# Mutating a minibinder against a Roadblock/LAMTOR2 domain protein

The target was a bacterial Roadblock/LAMTOR2 domain-containing protein.

Target sequence: MTAGKGTLAELRPDFELLVGPLFDLSETLLRKHGDFLPHGAVLDNGGQVTLVAAPPTGEYATSTEVLPHLHEALRAHARDVSLRAVAVAESVEVTLEGKKATRAIKVLVEHARGLTVAFYMPFEKKLMRGFVMGEMFGVEAQAEVTPWAAQSTNANPEHA

Starting binder sequence: MEVYEAEVYVRNSDDKEPAFWFYLDAEQLKEFVEEARARGDEVEEEDGIIRIYGEDDDGKERVHEIEKIM

Predicted complex (target, then binder):
Amino acid sequence: MTAGKGTLAELRPDFELLVGPLFDLSETLLRKHGDFLPHGAVLDNGGQVTLVAAPPTGEYATSTEVLPHLHEALRAHARDVSLRAVAVAESVEVTLEGKKATRAIKVLVEHARGLTVAFYMPFEKKLMRGFVMGEMFGVEAQAEVTPWAAQSTNANPEHA
Amino acid sequence: MEVYEAEVYVRNSDDKEPAFWFYLDAEQLKEFVEEARARGDEVEEEDGIIRIYGEDDDGKERVHEIEKIM
């Protein structure tokens, strides 16, 4: 049987290893600072999770400035160590059908088996109640960091 | 997972906010502190906060305040 694209049911344990800690960290940062900058993690073949932060690059940084550096740090890890997955957490704005735009914690997980899923947890800041978290949902998404999805879904003509 | 936040301040600055911050897990913190001690930086730990008094690559004096956040 050829190595094919993994399914969410098959890969769920790996996704949970990354999604849980990254949502927990993102929520903690949100409550402490009112927002947060992109951060990430990797899952190695041994099942160990390691945080990956963008290198410090300046006195003040925005998500737009940090994200490319984080992507490159994750790519560097993937070149140096055999990984099962990488993930990126960021604060985003999403528009759900029939609703106004809302902010959410987004965790994009890219798995070496070719599956990429974006998980979202909407949130709102209430004046006297602090941050209130909504229900998490996930959607299959396109990879932004690794080549794994392209390598899994077709025979790459350049590689073959 | 235990997560620590390192906030970086410029010494003798009037700024009350850090210049930047980053995150470390427990093993990364251990290595970070060991490297700071190896450079000769002064390391203090008091009331659950680790302070490291050192210099960045540009020679500017900086203080890292490191605190467990998870």

All structures and changes in binding described here came from computation, not from experiment.

## Step 1: Met1→Val and Phe20→Val

The binder received Met1→Val at its N-terminus and Phe20→Val in strand 2, and it underperformed the starting design in silico. Neither version could be placed reliably on the target, so contacts offered no explanation. The starting design remained the template, the best design so far and the basis for the next step.

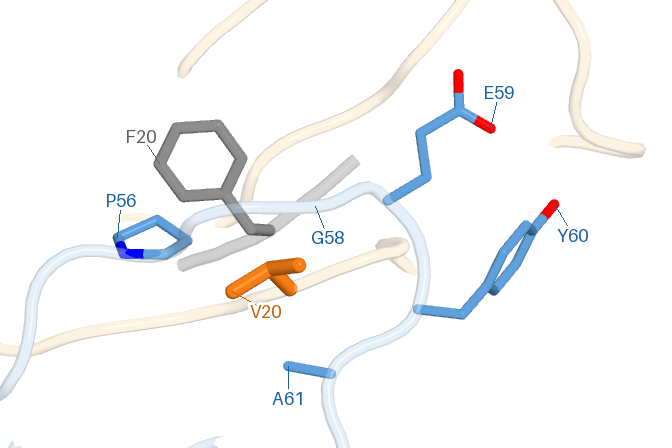
Phe20→Val near target Pro56 and Gly58 to Ala61, with the old side chain gray, the new one orange and target residues blue. These views use one predicted model apiece and draw its polar contacts as dashes; only those that persist from model to model count as bonds in the text.

## Step 2: Phe20→His and Trp21→Tyr

With Phe20→His and Trp21→Tyr, both in strand 2, the binder was predicted to bind better. A defined binding mode emerged, with binder His20 against target Pro56 and binder Tyr21 against target Leu37. Smaller, more polar rings may have suited these target loops, although neither mutation was tested alone. Both entered the template.

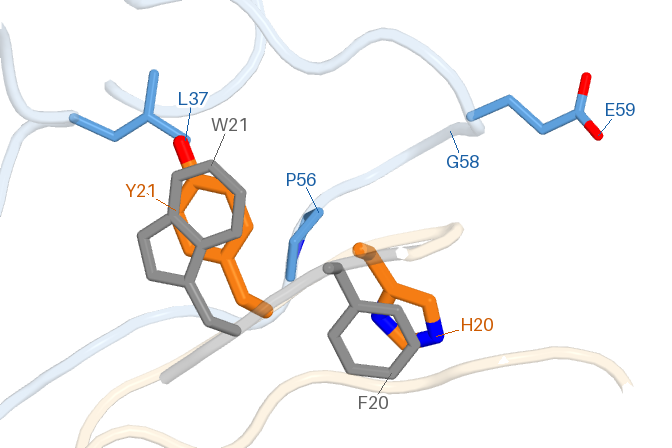
Phe20→His and Trp21→Tyr with target Leu37, Pro56, Gly58 and Glu59.

## Step 3: Tyr21→Leu and Met70→Trp

Pairing Tyr21→Leu with Met70→Trp, in strand 5, gave a design far inferior by the score. Binder Tyr21 had rested on target Leu37, and binder Met70 on the target's helical Asp24, Leu25 and Thr28. The variant had no reliable placement. Losing the ring at 21, crowding the helix with a rigid indole, or both could have been responsible, and neither mutation was kept.

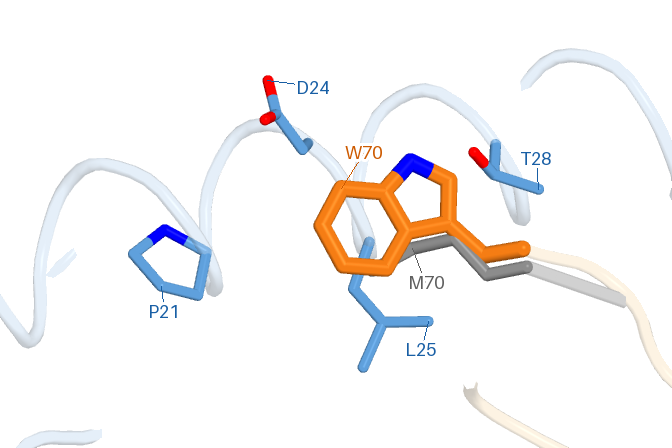
Met70→Trp with target Pro21, Asp24, Leu25 and Thr28.

## Step 4: Leu24→Met and Asp25→Ser

A variant carrying Leu24→Met in strand 2 and Asp25→Ser in the following loop outperformed the template in silico and replaced it. Binder Met24 only grazed target Leu51, as the leucine had. Binder Ser25 settled against Leu51, whereas the aspartate had merely brushed it and target Thr50. Removing a charge beside a hydrophobic side chain may have helped, but the mutations were not separated.

Elsewhere, binder Met1 gained contact with target Pro21 and Thr50, and binder His20 moved from target Pro56 to Glu59. Binder Gln28 lost its hydrogen bond to the backbone of target Leu51.

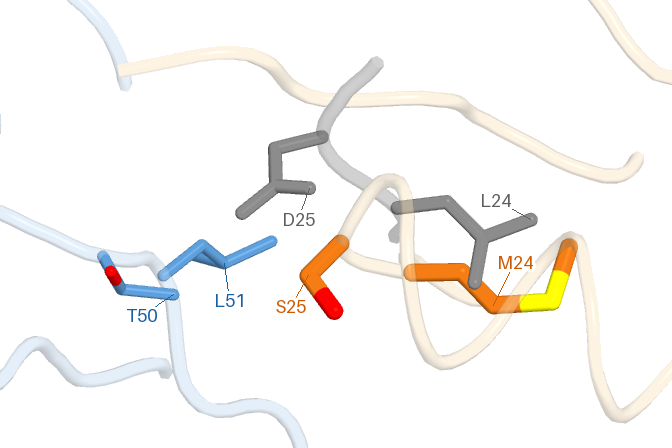
Leu24→Met and Asp25→Ser with target Thr50 and Leu51.

## Step 5: Phe32→Asp

After Phe32→Asp in helix 1, the binder was predicted to bind far worse. The phenylalanine had lain against target Pro56, and with aspartate no dependable binding mode remained. Aromatic rings pair well with proline, and a small charged group probably could not replace that nonpolar surface. The template kept Phe32.

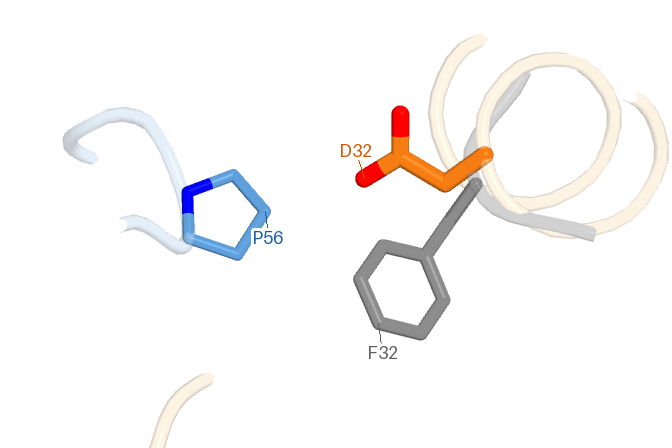
Phe32→Asp beside target Pro56, with the variant overlaid on the template's pose.

## Step 6: Tyr21→Phe

The mutation Tyr21→Phe was far inferior by the score and was dropped. In this template the tyrosine leaned on target His33, while the phenylalanine variant could not be positioned with confidence. Since the side chains differ only by a hydroxyl, that polar tip seemed to matter, though no specific hydrogen bond explained why.

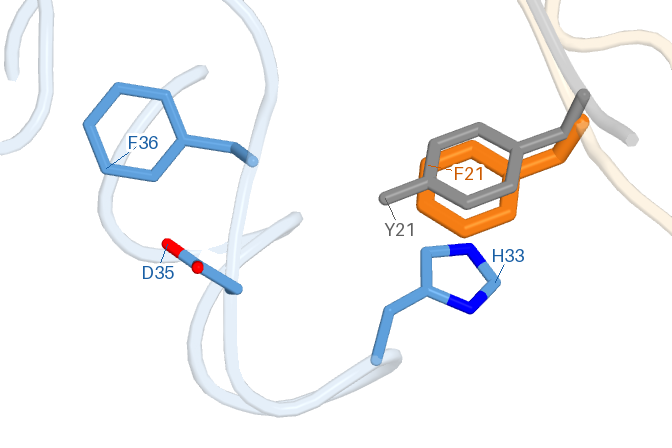
Tyr21→Phe with target His33, Asp35 and Phe36.

## Step 7: Glu5→Asp

Shortening a strand 1 side chain through Glu5→Asp made the design superior by the score. The aspartate preserved the glutamate's salt bridge to target Lys32, along with its hydrogen bond and packing with target His33, and it also nestled against Lys32.

Nearby, binder Glu7 met target His33, binder Glu67 formed a salt bridge with target Lys32, and binder Ile69 reached target Thr28. The shorter acid plausibly let the sheet sit closer to the target helix without giving up the charge pairing. Asp5 was carried forward.

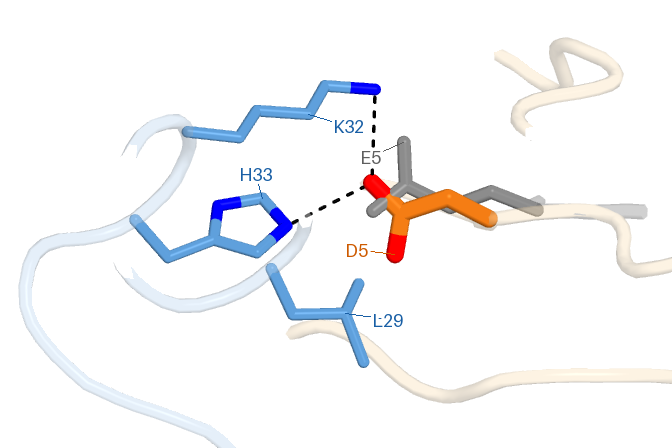
Glu5→Asp with target Leu29, Lys32 and His33.

## Step 8: Met1→Gln and Glu7→Thr

Together, Met1→Gln and the strand 1 mutation Glu7→Thr underperformed in silico. Binder Met1 had touched target Pro21, Thr50 and Leu51; glutamine lost Pro21 but kept the others and hydrogen-bonded to the Leu51 backbone. Binder Thr7 hardly reached target His33, where the glutamate had rested.

Binder Val3 also lost target Leu51. Binder Tyr23 traded its packing and backbone hydrogen bond at target Leu37 for contact with Leu25 and bonds to the Gly40 and Val52 backbones. The new hydrogen bonds apparently did not repay the lost contacts, and the template stood.

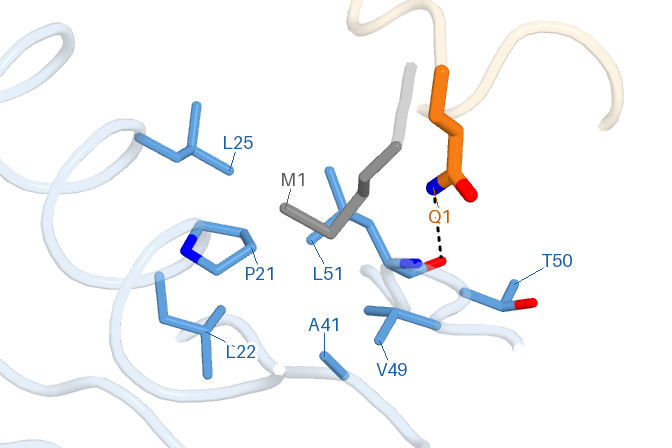
Met1→Gln with target residues including Pro21, Leu25, Thr50 and Leu51.

## Step 9: Ile69→Thr

With Ile69→Thr in strand 5, the design was predicted to bind far worse. Isoleucine had covered Leu25, Thr28 and Leu29 on the target helix, whereas the threonine variant found no convincing placement. A hydroxyl was probably a poor match for this largely hydrophobic surface, and the mutation was discarded.

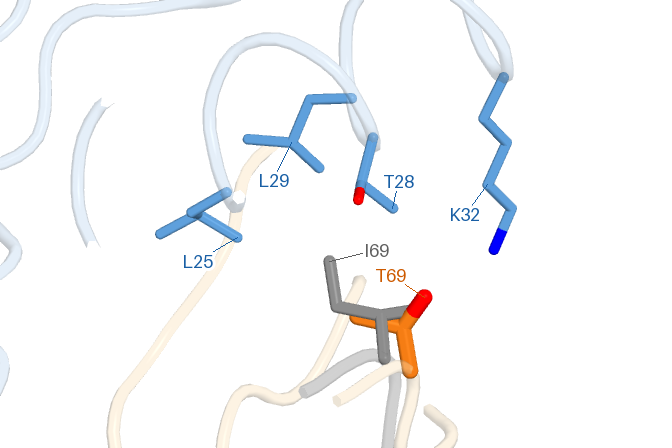
Ile69→Thr with target Leu25, Thr28, Leu29 and Lys32.

## Step 10: Tyr21→Phe

Tried on the template that now contained Asp5, Tyr21→Phe underperformed by a wide margin in silico. Tyrosine had contacted target His33 and Leu37, while phenylalanine contacted His33 and Asp35. Binder Met1 and Met70 both lost target Pro21. A wholly nonpolar ring may have been less suited to this partly polar site, and Tyr21 stayed.

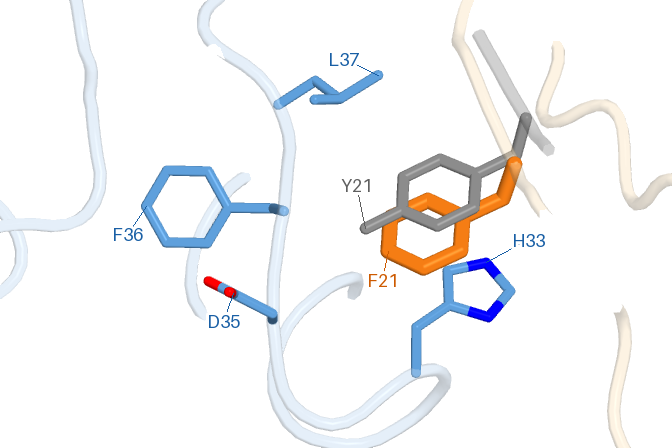
Tyr21→Phe with target His33, Asp35, Phe36 and Leu37.

## Step 11: Tyr21→Arg

Tyr21→Arg was far inferior by the score. Arginine lay against target His33 and hydrogen-bonded to it, but gave up the tyrosine's contact with Leu37, and the binder shifted. Binder Asp15 bonded to target Tyr60, while binder Ala19 touched target Glu59 and paired backbones with Tyr60. Meanwhile, binder Met1 left target Pro21 and Thr50, and binder Phe22 left target Pro56. Polarity without the aromatic ring seemed insufficient, and the template was unchanged.

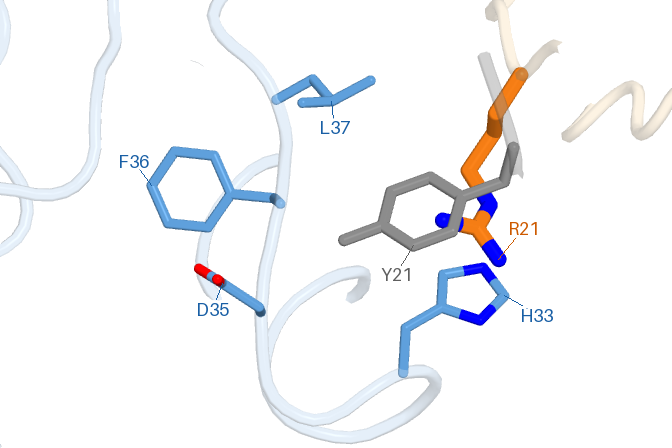
Tyr21→Arg with target His33, Asp35, Phe36 and Leu37.

## Step 12: Asp5→Leu and Phe32→Ser

A binder bearing Asp5→Leu and Phe32→Ser was predicted to bind much worse. Binder Asp5 had engaged target Lys32 and His33, and binder Phe32 had covered target Pro56; without them, the binding mode became uncertain. One mutation removed a paired charge and the other a packed ring, so either could have caused the loss. Neither was retained.

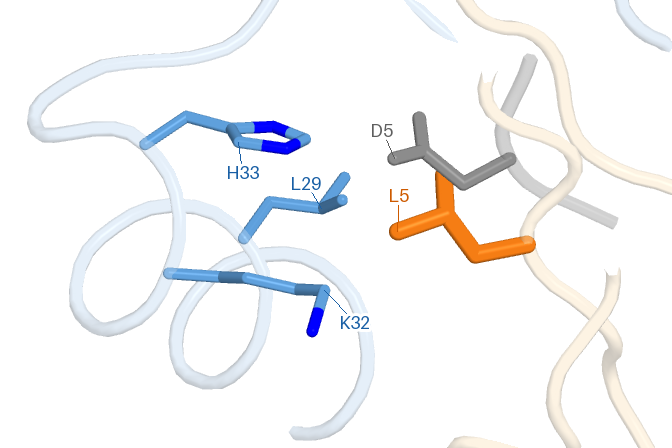
Asp5→Leu with target Leu29, Lys32 and His33.

## Step 13: Glu27→Asp

The helix 1 mutation Glu27→Asp outperformed the template in silico and was adopted. Neither acid made lasting contact with the target, so the contacts did not explain the gain.

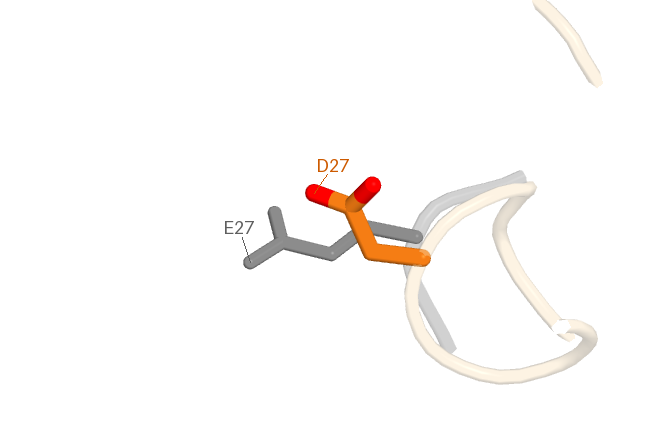
Glu27→Asp, with no target residue near enough to be drawn.

## Step 14: His20→Phe and Met24→Leu

Restoring two starting residues through His20→Phe and Met24→Leu left the design far inferior by the score. Phenylalanine sat against target Glu59 as histidine had, but lacked a polar group to complement the acid. Binder Met24 had by now come to rest on target Pro56, whereas leucine only skimmed target Leu51. Either difference might have mattered, and the template kept His20 and Met24.

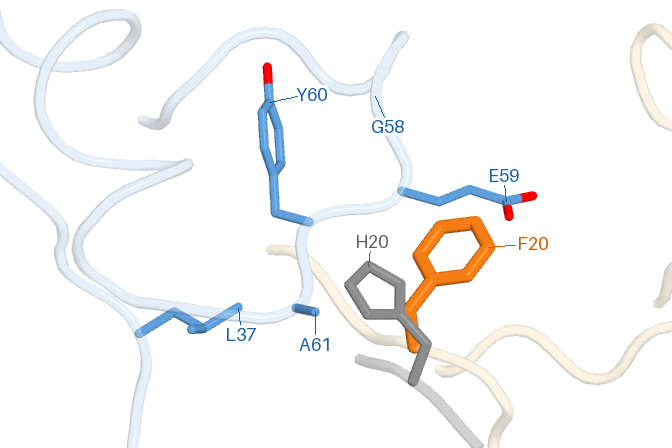
His20→Phe with target Leu37 and Gly58 to Ala61.

## Step 15: Asp57→Lys

Reversing a charge in a binder loop with Asp57→Lys gave a design predicted to bind far worse. Neither side chain touched the target consistently, which left the loss unexplained. The mutation was set aside.

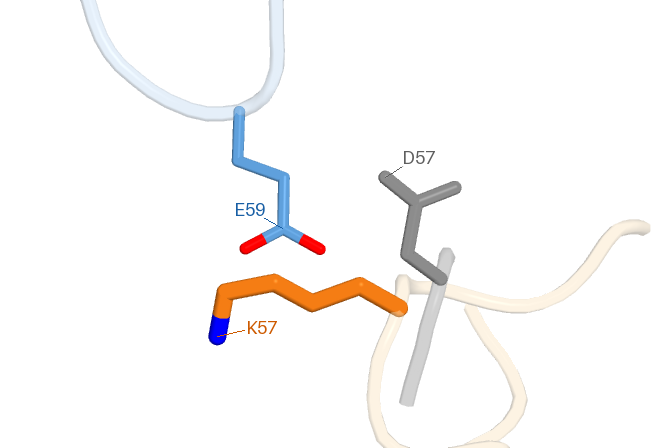
Asp57→Lys near target Glu59, with the template binder overlaid on the variant's pose.

## Step 16: Ile69→Val

Ile69→Val was superior by the score and joined the template. Isoleucine had pressed on target Leu25, Thr28 and Leu29, while valine made only glancing contact with these and Lys32. Binder Asp5 gained contact with target Leu29, so trimming the side chain may have let its neighbors settle. Valine resembles threonine in shape, which suggested that polarity, more than size, had been the problem in step 9.

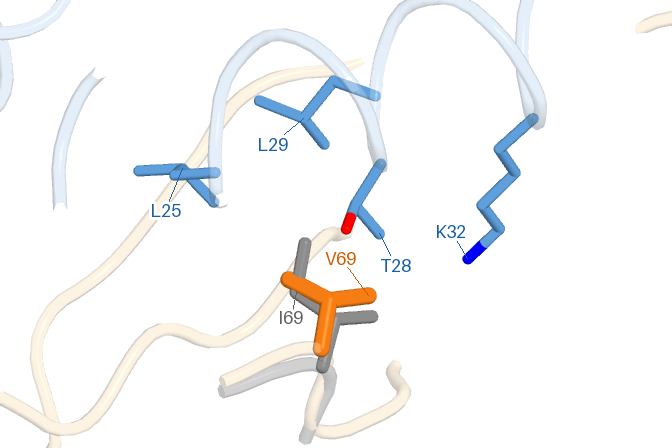
Ile69→Val with target Leu25, Thr28, Leu29 and Lys32.

## Step 17: Asp57→Lys

On the Val69 template, Asp57→Lys was about level by the score. Lysine now formed a salt bridge with target Glu59, where aspartate had made no persistent contact. The bridge may have offset whatever penalized this mutation in step 15, but it brought no net gain, and Asp57 remained.

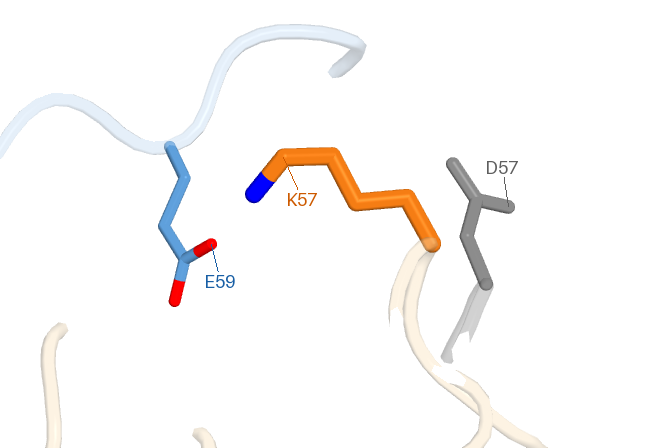
Asp57→Lys with target Glu59.

## Step 18: Val3→Glu and Tyr21→Met

Combining Val3→Glu in strand 1 with Tyr21→Met produced a design that greatly underperformed in silico. Binder Val3 had sat against target Leu25 and Leu51, and binder Tyr21 against target His33 and Leu37. The variant had no trustworthy placement, perhaps because a charge faced the leucines, the ring was missing, or both. Neither mutation was kept.

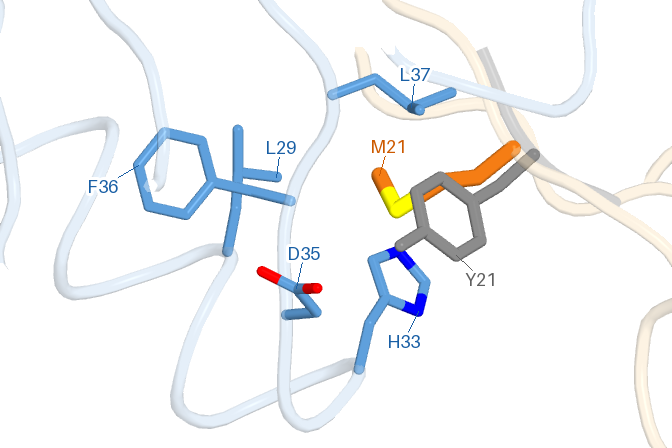
Tyr21→Met with target Leu29, His33 and Asp35 to Leu37, with the variant overlaid on the template's pose.

## The final design

The best design was the template from step 16, which carried Glu5→Asp, Phe20→His, Trp21→Tyr, Leu24→Met, Asp25→Ser, Glu27→Asp and Ile69→Val. It was predicted to bind far better than the start, with a confidently modelled interface.

Final binder sequence: MEVYDAEVYVRNSDDKEPAHYFYMSADQLKEFVEEARARGDEVEEEDGIIRIYGEDDDGKERVHEIEKVM

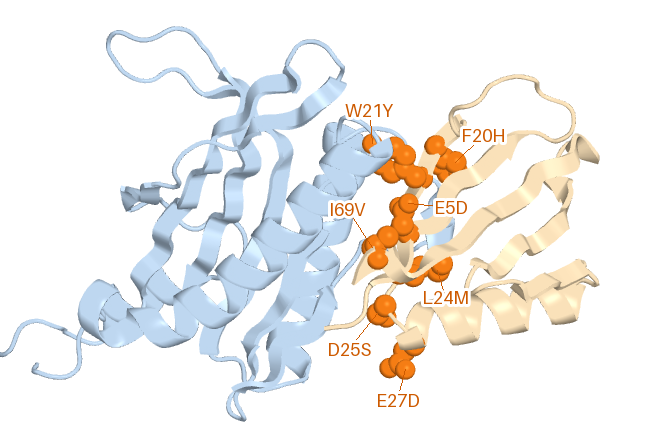
The final complex, with the target pale blue, the binder pale orange and side chains that differ from the start as orange spheres.

## What the predictions favored

Along the target helix, the predictions favored nonpolar side chains beside acidic ones. Binder Met1, Val3 and Met70 covered the patch around target Pro21 and Leu25 and the neighboring strand's Leu51, and a small hydrophobic valine did best at binder position 69. A short acid at binder position 5 engaged target Lys32 and His33, supported by binder Glu7 and Glu67.

Against the target loops, the clearest preference was for tyrosine at binder position 21, where phenylalanine and arginine each fared far worse. Binder Tyr23 lay against target Leu29, Leu37 and His39 and bonded to the Leu37 backbone. Binder Phe22, Met24 and Phe32 offered aromatic or flexible nonpolar surfaces to target Pro56, while binder His20 presented a polar ring to target Glu59.

The predictions argued against replacing binder Tyr21 or putting polar residues at binder positions 32 and 69. Paired mutations suggested, less firmly, keeping positions 1 and 3 nonpolar. An added hydrogen bond or salt bridge was not in itself enough to improve predicted binding, particularly when existing packing was lost.